# Side-chain changes in a minibinder against a Nocardioidaceae aminoacyl-tRNA deacylase

The target was an aminoacyl-tRNA deacylase from Nocardioidaceae.

Target sequence: MNRVLQTLDAAGESYRVHTHPPIRGEADLHLTGLDWTTSVKTLAFGLPDGTVALVGVPGPSRVQYGAVARALGVSRSQLRPASADAVAALGMQPGGVSPVCADPGVVVLLDSSVPGMGSVYCGGGDPETTIELDAAALLRIAARPATADVIG

Starting binder sequence: MPTEEEKRRLKELYERAMEVHRRGIESGVISEEYRRVVEEFRRLYDRLNGGGAEYLRRLLEKAMRTGDLNDAHDALYNVNSYYSYFARKHGVR

Co-folded model of the target and the binder:
């Protein structure tokens, strides 16, 4: 069982697992048969103090990097994309980055619209796995939850 | 079959793509250096892996056309995926 699923089980949250061909990006979403408009996509950043930020936004939306930096208390120059190694340290693969994470070294920052989306799809830790869960659960699972307006 | 020189070069291109993207986040602008580095990564990866990186080319073209850092992020996400796969396959960090 992958670490994302272990985290969900340990938290006691209800969820469903969808298995599909590997997803490389938006162009492959049709292979899942899932409605991308009800998804949370996740961007991973590294911060100067070693913190990883997993930033979750509605799938169709566009992230505003200045807003992310302000929400995290850093400058834009201090945001860096998370490396493949940083993602792997969370038990995830780059094609399966998930907002499901209870690691105390990780901030889970959700756009303020996300917790109210109801049932959503998100990455499941690897490119072939998608998790369906109540979006509000993402904040309950996180060791360091945060919300802010980060989309335009 | 990749030589040690080829492994080292792909890692260098990967690390450079990450840094140039970070500079793009800082400046708000996707640079021509980002285009060159990601395309060079793509070409070397395709040669060493026997193909598979055509989608990255399309993502990069979109990012350069739109100038939107979100599109550049999509391309970088694929660079991360390709490099992660290569590193596992060939025992590279």

Every structure and every effect on binding described here was computed, not measured.

Round 1. The predicted effect of Y55R with D71S on binding was severely detrimental. In the starting design, Tyr55 of binder helix 3 lay against target Arg24 and Ala27, hydrogen bonding to the Ala27 backbone, while Asp71 of helix 4 formed a salt bridge with target Arg62. The variant could not be placed reliably. Adding positive charge near one arginine and removing the partner of another may both have hurt.

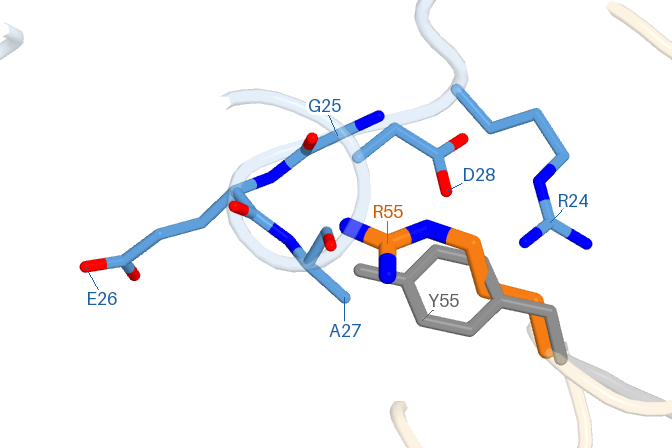
Y55R laid onto the earlier pose beside target Arg24 to Asp28, with the old side chain gray, the new one orange and target residues blue. These views use one predicted model apiece and draw its polar contacts as dashes; the text follows the consensus of the predictions, so the two can differ.

Round 2. With R22I and H73I, predicted affinity fell far below the starting design's, and no dependable pose emerged. Arg22 of binder helix 1 had hydrogen bonded to the backbone of target Ser77 and leaned on Arg80 despite their like charges. His73 of helix 4 had touched target Leu43. Isoleucine has no side-chain hydrogen bond donor, but neither change could be blamed individually.

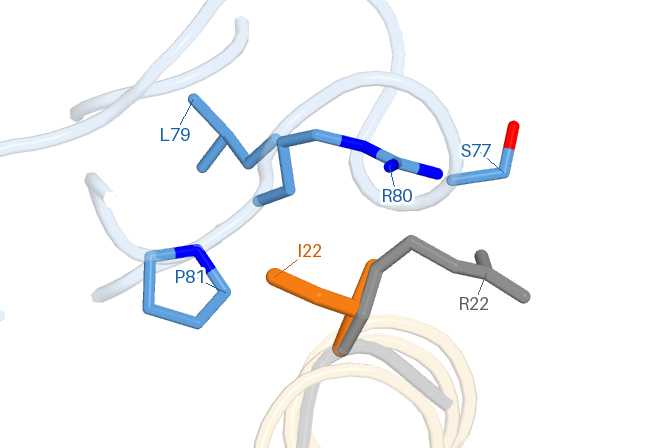
R22I laid onto the earlier pose, near target Ser77, Leu79, Arg80 and Pro81.

Round 3. E26R and N70W together gave what was likely a much poorer binder, again without a trustworthy model of the complex. Glu26 of binder helix 1 had rested against target Ser77. Asn70 of helix 4 had met target Arg62 and hydrogen bonded to the Val63 backbone, a close polar fit that a bulky tryptophan would probably struggle to reproduce.

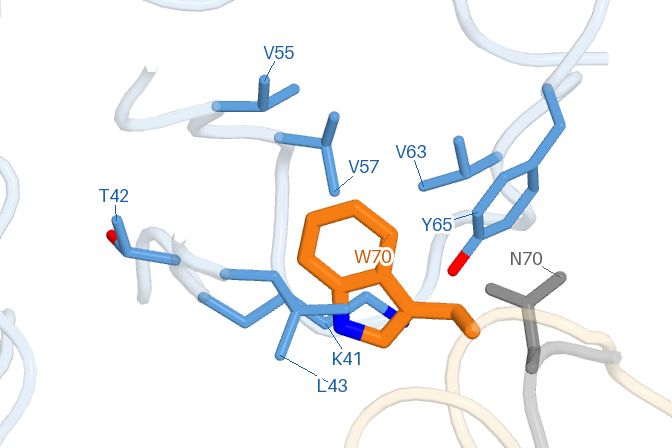
N70W among target residues including Leu43, Val63 and Tyr65.

Round 4. Introduced together, H21V and E26F were a large predicted setback. In binder helix 1, His21 had lain against target Pro81, which the shorter valine only grazed, while Phe26 kept the contact with target Ser77. Farther away, binder Tyr55 and Asn80 lost their hydrogen bonds to the backbones of target Ala27 and Ala82, suggesting a disturbance beyond the changed sites.

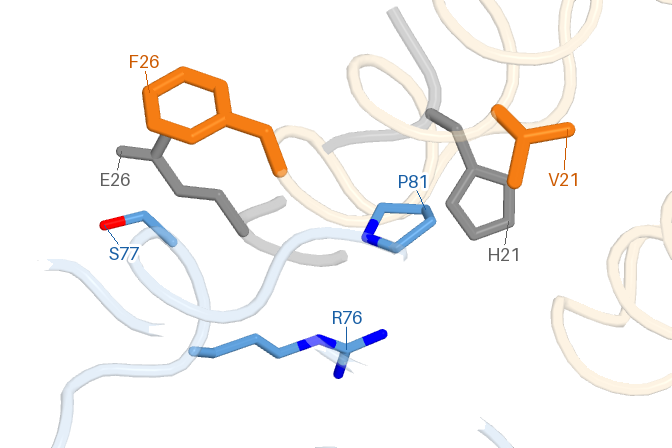
E26F and H21V with target Arg76, Ser77 and Pro81.

Round 5. The R22I, E26Y variant was expected to bind far less avidly than the starting design, and its position on the target was uncertain. Both changes altered binder residues that had met target Ser77. R22I had now appeared twice with this result, which hinted that Arg22 mattered, although it was never changed alone.

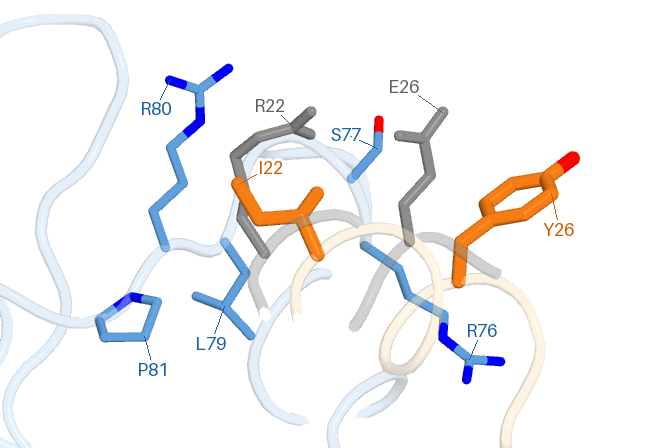
R22I and E26Y beside target Arg76, Ser77 and Leu79 to Pro81.

Round 6. The computed effect of M18L on binding was favorable. Met18 of binder helix 1 had touched target Pro81 and Ser83, whereas leucine touched only Ser83, so the contacts did not explain the gain. Leucine is less flexible and suits a helix well, which may have helped. This became the best design so far.

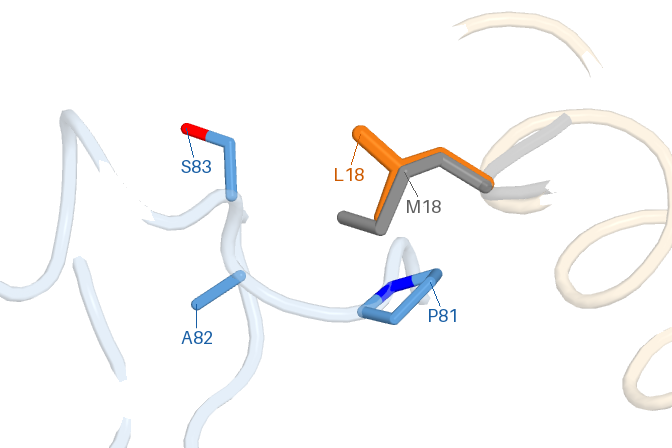
M18L next to target Pro81, Ala82 and Ser83.

Round 7. With V92I, predicted affinity stayed about level with the best design so far. Neither valine nor isoleucine, in a loop at the binder's C-terminus, made lasting contact with the target. Binder Tyr77 lost its packing against target Pro94 at no evident cost. The change was not kept.

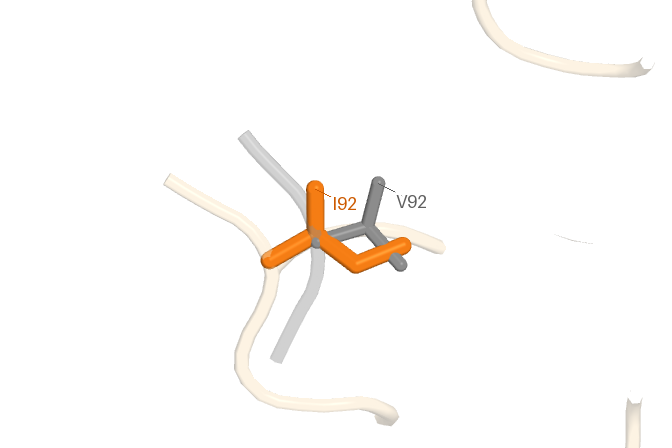
V92I, with no target residue near enough to draw.

Round 8. L18R likely made a far poorer binder than the best design so far. The arginine kept leucine's contact with target Ser83 and added a hydrogen bond to the Pro81 backbone, while binder Asn80 lost touch with target Ala84. The new bond was evidently not enough, perhaps because it brought a positive charge near target Arg80.

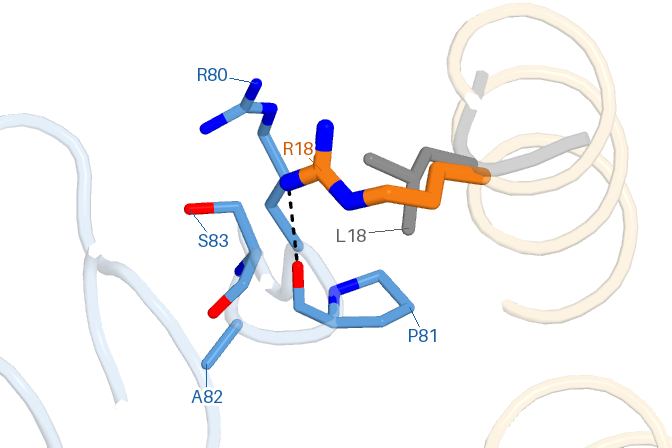
L18R alongside target Arg80 to Ser83.

Round 9. E19D with S84T was a major setback for predicted binding. Glu19 of binder helix 1 had formed a salt bridge with target Arg80, but aspartate, one methylene shorter, no longer engaged the target. Thr84 in helix 4 met target Pro94 as serine had. Binder Arg22 and Tyr77 also lost hydrogen bonds to the backbones of target Ser77 and Val97. The broken salt bridge was a plausible cause, though threonine's poor fit in helices could have contributed.

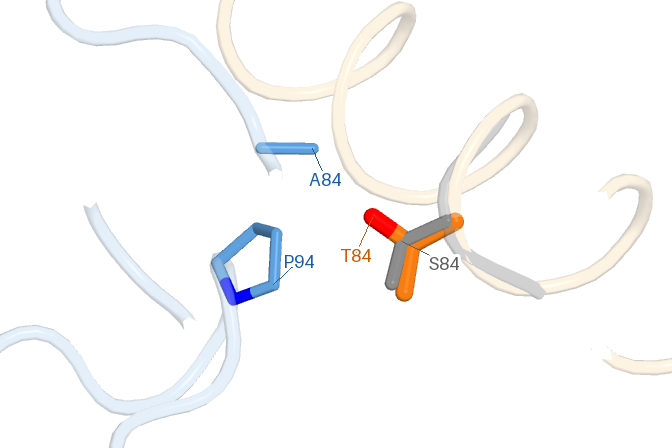
S84T with target Ala84 and Pro94.

Round 10. The I25T, E26M variant was predicted to bind about as well as the best design so far, and was not kept. Ile25 of binder helix 1 had nestled against target Tyr65 and Leu79, with a backbone hydrogen bond to Arg76. In a shifted pose, Thr25 lay against target Arg76 and Ser77, and Met26 only brushed Ser77. Binder Tyr14, Leu18 and His21 lost their contacts, but new hydrogen bonds, from binder Tyr45 and Gly52 to target Arg24 and from binder Tyr55 to target Glu26, may have compensated.

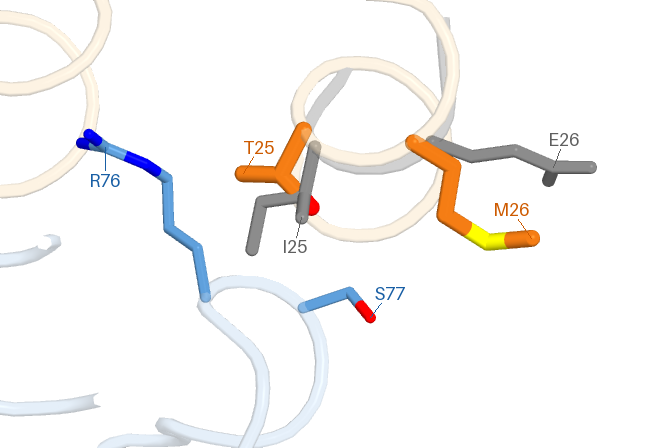
I25T and E26M near target Arg76 and Ser77, with the old binder laid onto the new pose.

Round 11. The modelled effect of I25F with Y55W was detrimental. The pose shifted, leaving binder Phe25 scarcely in contact with target Ser77 and away from Tyr65 and Leu79. Binder Trp55 still met target Ala27 but lacked tyrosine's hydrogen bond and its contact with Arg24. Binder Tyr14, Leu18 and His21 again lost contacts, and new hydrogen bonds from Asn70 to target Gln64, Tyr65 and Arg76 apparently did not make up the difference.

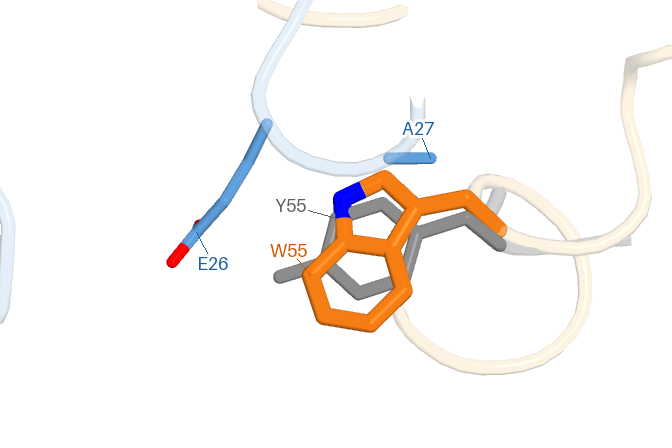
Y55W beside target Glu26 and Ala27, with the old binder laid onto the new pose.

Round 12. With N80K, predicted affinity declined from the best design so far. Asn80 of binder helix 4 had hydrogen bonded to the backbone of target Ala82 and touched Ala84 and Pro94. Lysine kept that bond and the Pro94 contact, exchanging Ala84 for Ser83. So small a difference hardly explained the decline, though a long, charged side chain may be costlier to confine there than a compact amide.

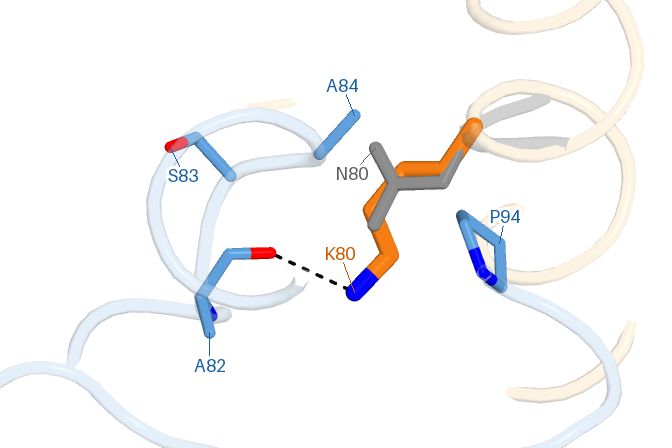
N80K with target Ala82, Ser83, Ala84 and Pro94.

Round 13. Y14F gave what was likely a much weaker binder. Tyr14 of binder helix 1 had hydrogen bonded to the backbone of target Ala84, and phenylalanine, lacking the hydroxyl, made no stable contact. The pose shifted, and binder Leu18 left target Ser83, while Ile25 and Tyr55 lost their hydrogen bonds to target Arg76 and Ala27. The hydroxyl seemed to help anchor this arrangement.

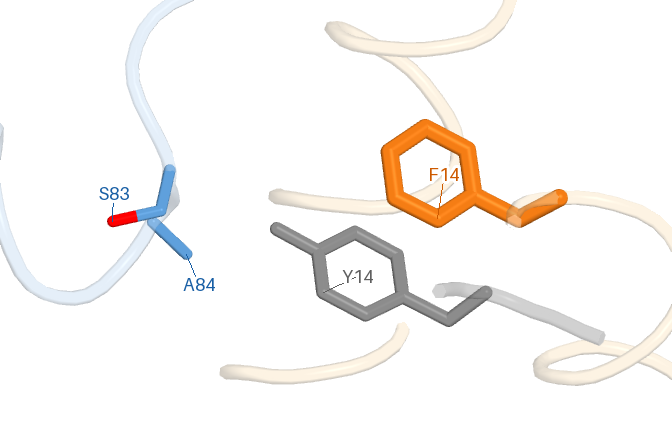
Y14F near target Ser83 and Ala84.

Round 14. Introduced together, H73F and N78E were a predicted improvement, and both were carried forward. In binder helix 4, His73 had touched only target Leu43. With the pose shifted, Phe73 settled among target Phe45, Tyr65, Leu79 and Pro81, a largely nonpolar cluster well suited to an aromatic ring. Glu78 gave up asparagine's hydrogen bond to the backbone of target Arg24 and made no lasting contact. Binder Tyr14, Leu18 and His21 lost their earlier holds. Burial of the phenylalanine was the likelier source of the gain, but neither change was tried alone.

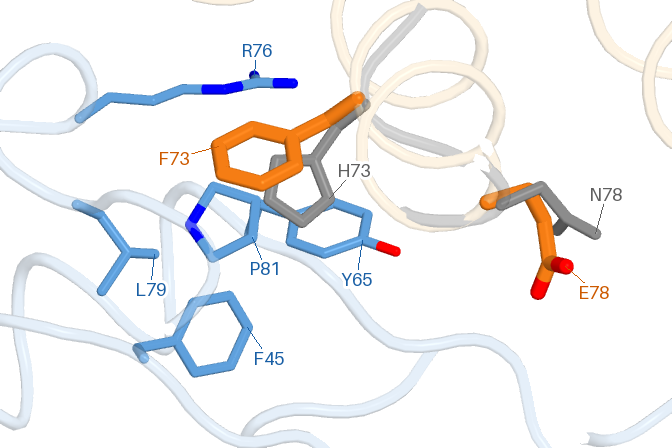
H73F and N78E with target Phe45, Tyr65, Arg76, Leu79 and Pro81, the old binder laid onto the new pose.

Round 15. The L18Y, D68N variant was expected to bind less avidly than the best design so far. Binder Leu18 now only skimmed target Arg80 and Pro81, whereas tyrosine lay against both and hydrogen bonded to the Pro81 backbone. In the loop before binder helix 4, Asp68 had been in marginal contact with target Arg62, and asparagine lost even that. Binder Asn70 also lost its packing against Arg62. Removing negative charge near this arginine may have outweighed the tyrosine's new contacts.

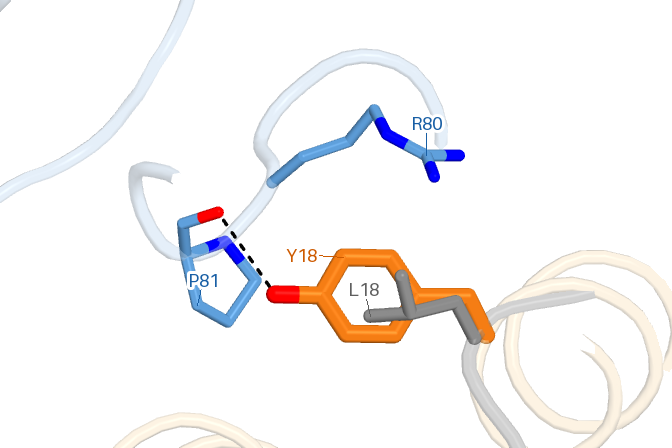
L18Y against target Arg80 and Pro81.

Round 16. The predicted effect of L18D on binding was neutral. Where leucine had made only glancing contact, binder Asp18 formed a salt bridge and a backbone hydrogen bond with target Arg80, to which binder His21 now also hydrogen bonded. The cost of stripping water from the charges may have cancelled the benefit. Leucine was retained.

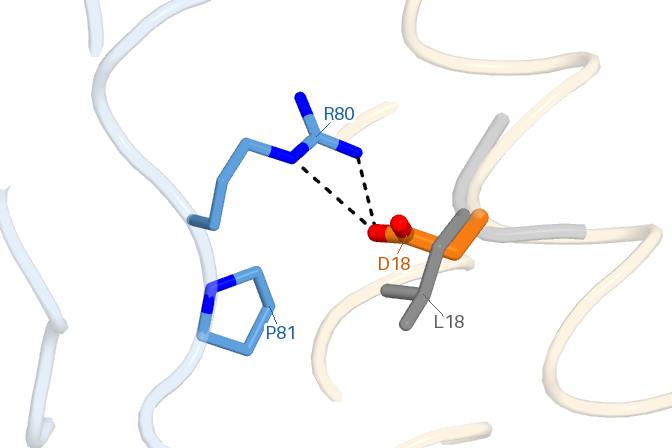
L18D with target Arg80 and Pro81.

The best design overall came from round 14 and carried M18L, H73F and N78E. It was predicted to bind far better than the starting design, with a confidently modelled interface.

Final binder sequence: MPTEEEKRRLKELYERALEVHRRGIESGVISEEYRRVVEEFRRLYDRLNGGGAEYLRRLLEKAMRTGDLNDAFDALYEVNSYYSYFARKHGVR

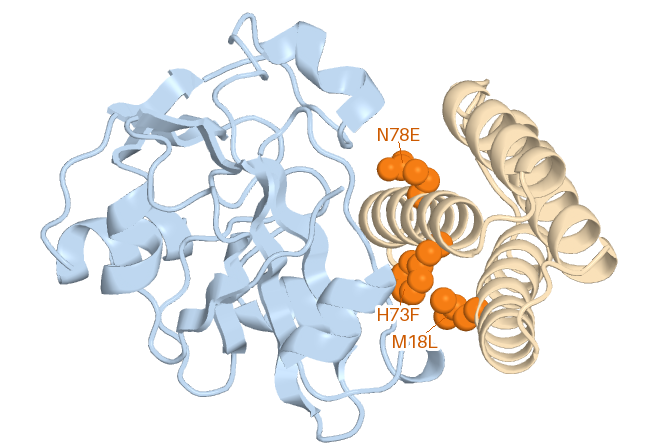
The whole final complex, with the target pale blue, the binder pale orange and side chains that differ from the start as orange spheres.

Taken together, the predictions favored a binder whose helix 4 covered the target's nonpolar patch with aromatic and aliphatic side chains. Binder Phe73 sat among target Phe45, Tyr65, Leu79 and Pro81, and Leu76 also met Pro81. Binder Tyr77 lay against target Leu43, Phe45 and Pro81 while hydrogen bonding to the Ala44 backbone.

Around that core, the models favored compact amides and complementary charges. Binder Asn70 hydrogen bonded to the backbones of target Val63 and Tyr65, and Asn80 to that of Ala82. Binder Asp71 and Asp74 paired with target Arg62, and Arg93 with target Asp85. At the edges, binder Ile25 and Glu26 met target Ser77, Tyr55 met Ala27, Tyr82 and Tyr85 met Arg24, and Ser84 and Arg88 met Pro94. Several of these positions were never varied, so their support was structural only.

In the earlier pose, the predictions argued against arginine at binder position 18, lysine at 80 and loss of the Tyr14 hydroxyl. Less certainly, because the changes came in pairs, they disfavored replacing binder Arg22, putting aromatic rings at 25, 26 or 70, and removing or shortening acids that faced target Arg62 and Arg80. An extra hydrogen bond or salt bridge at position 18 did not by itself bring better predicted binding.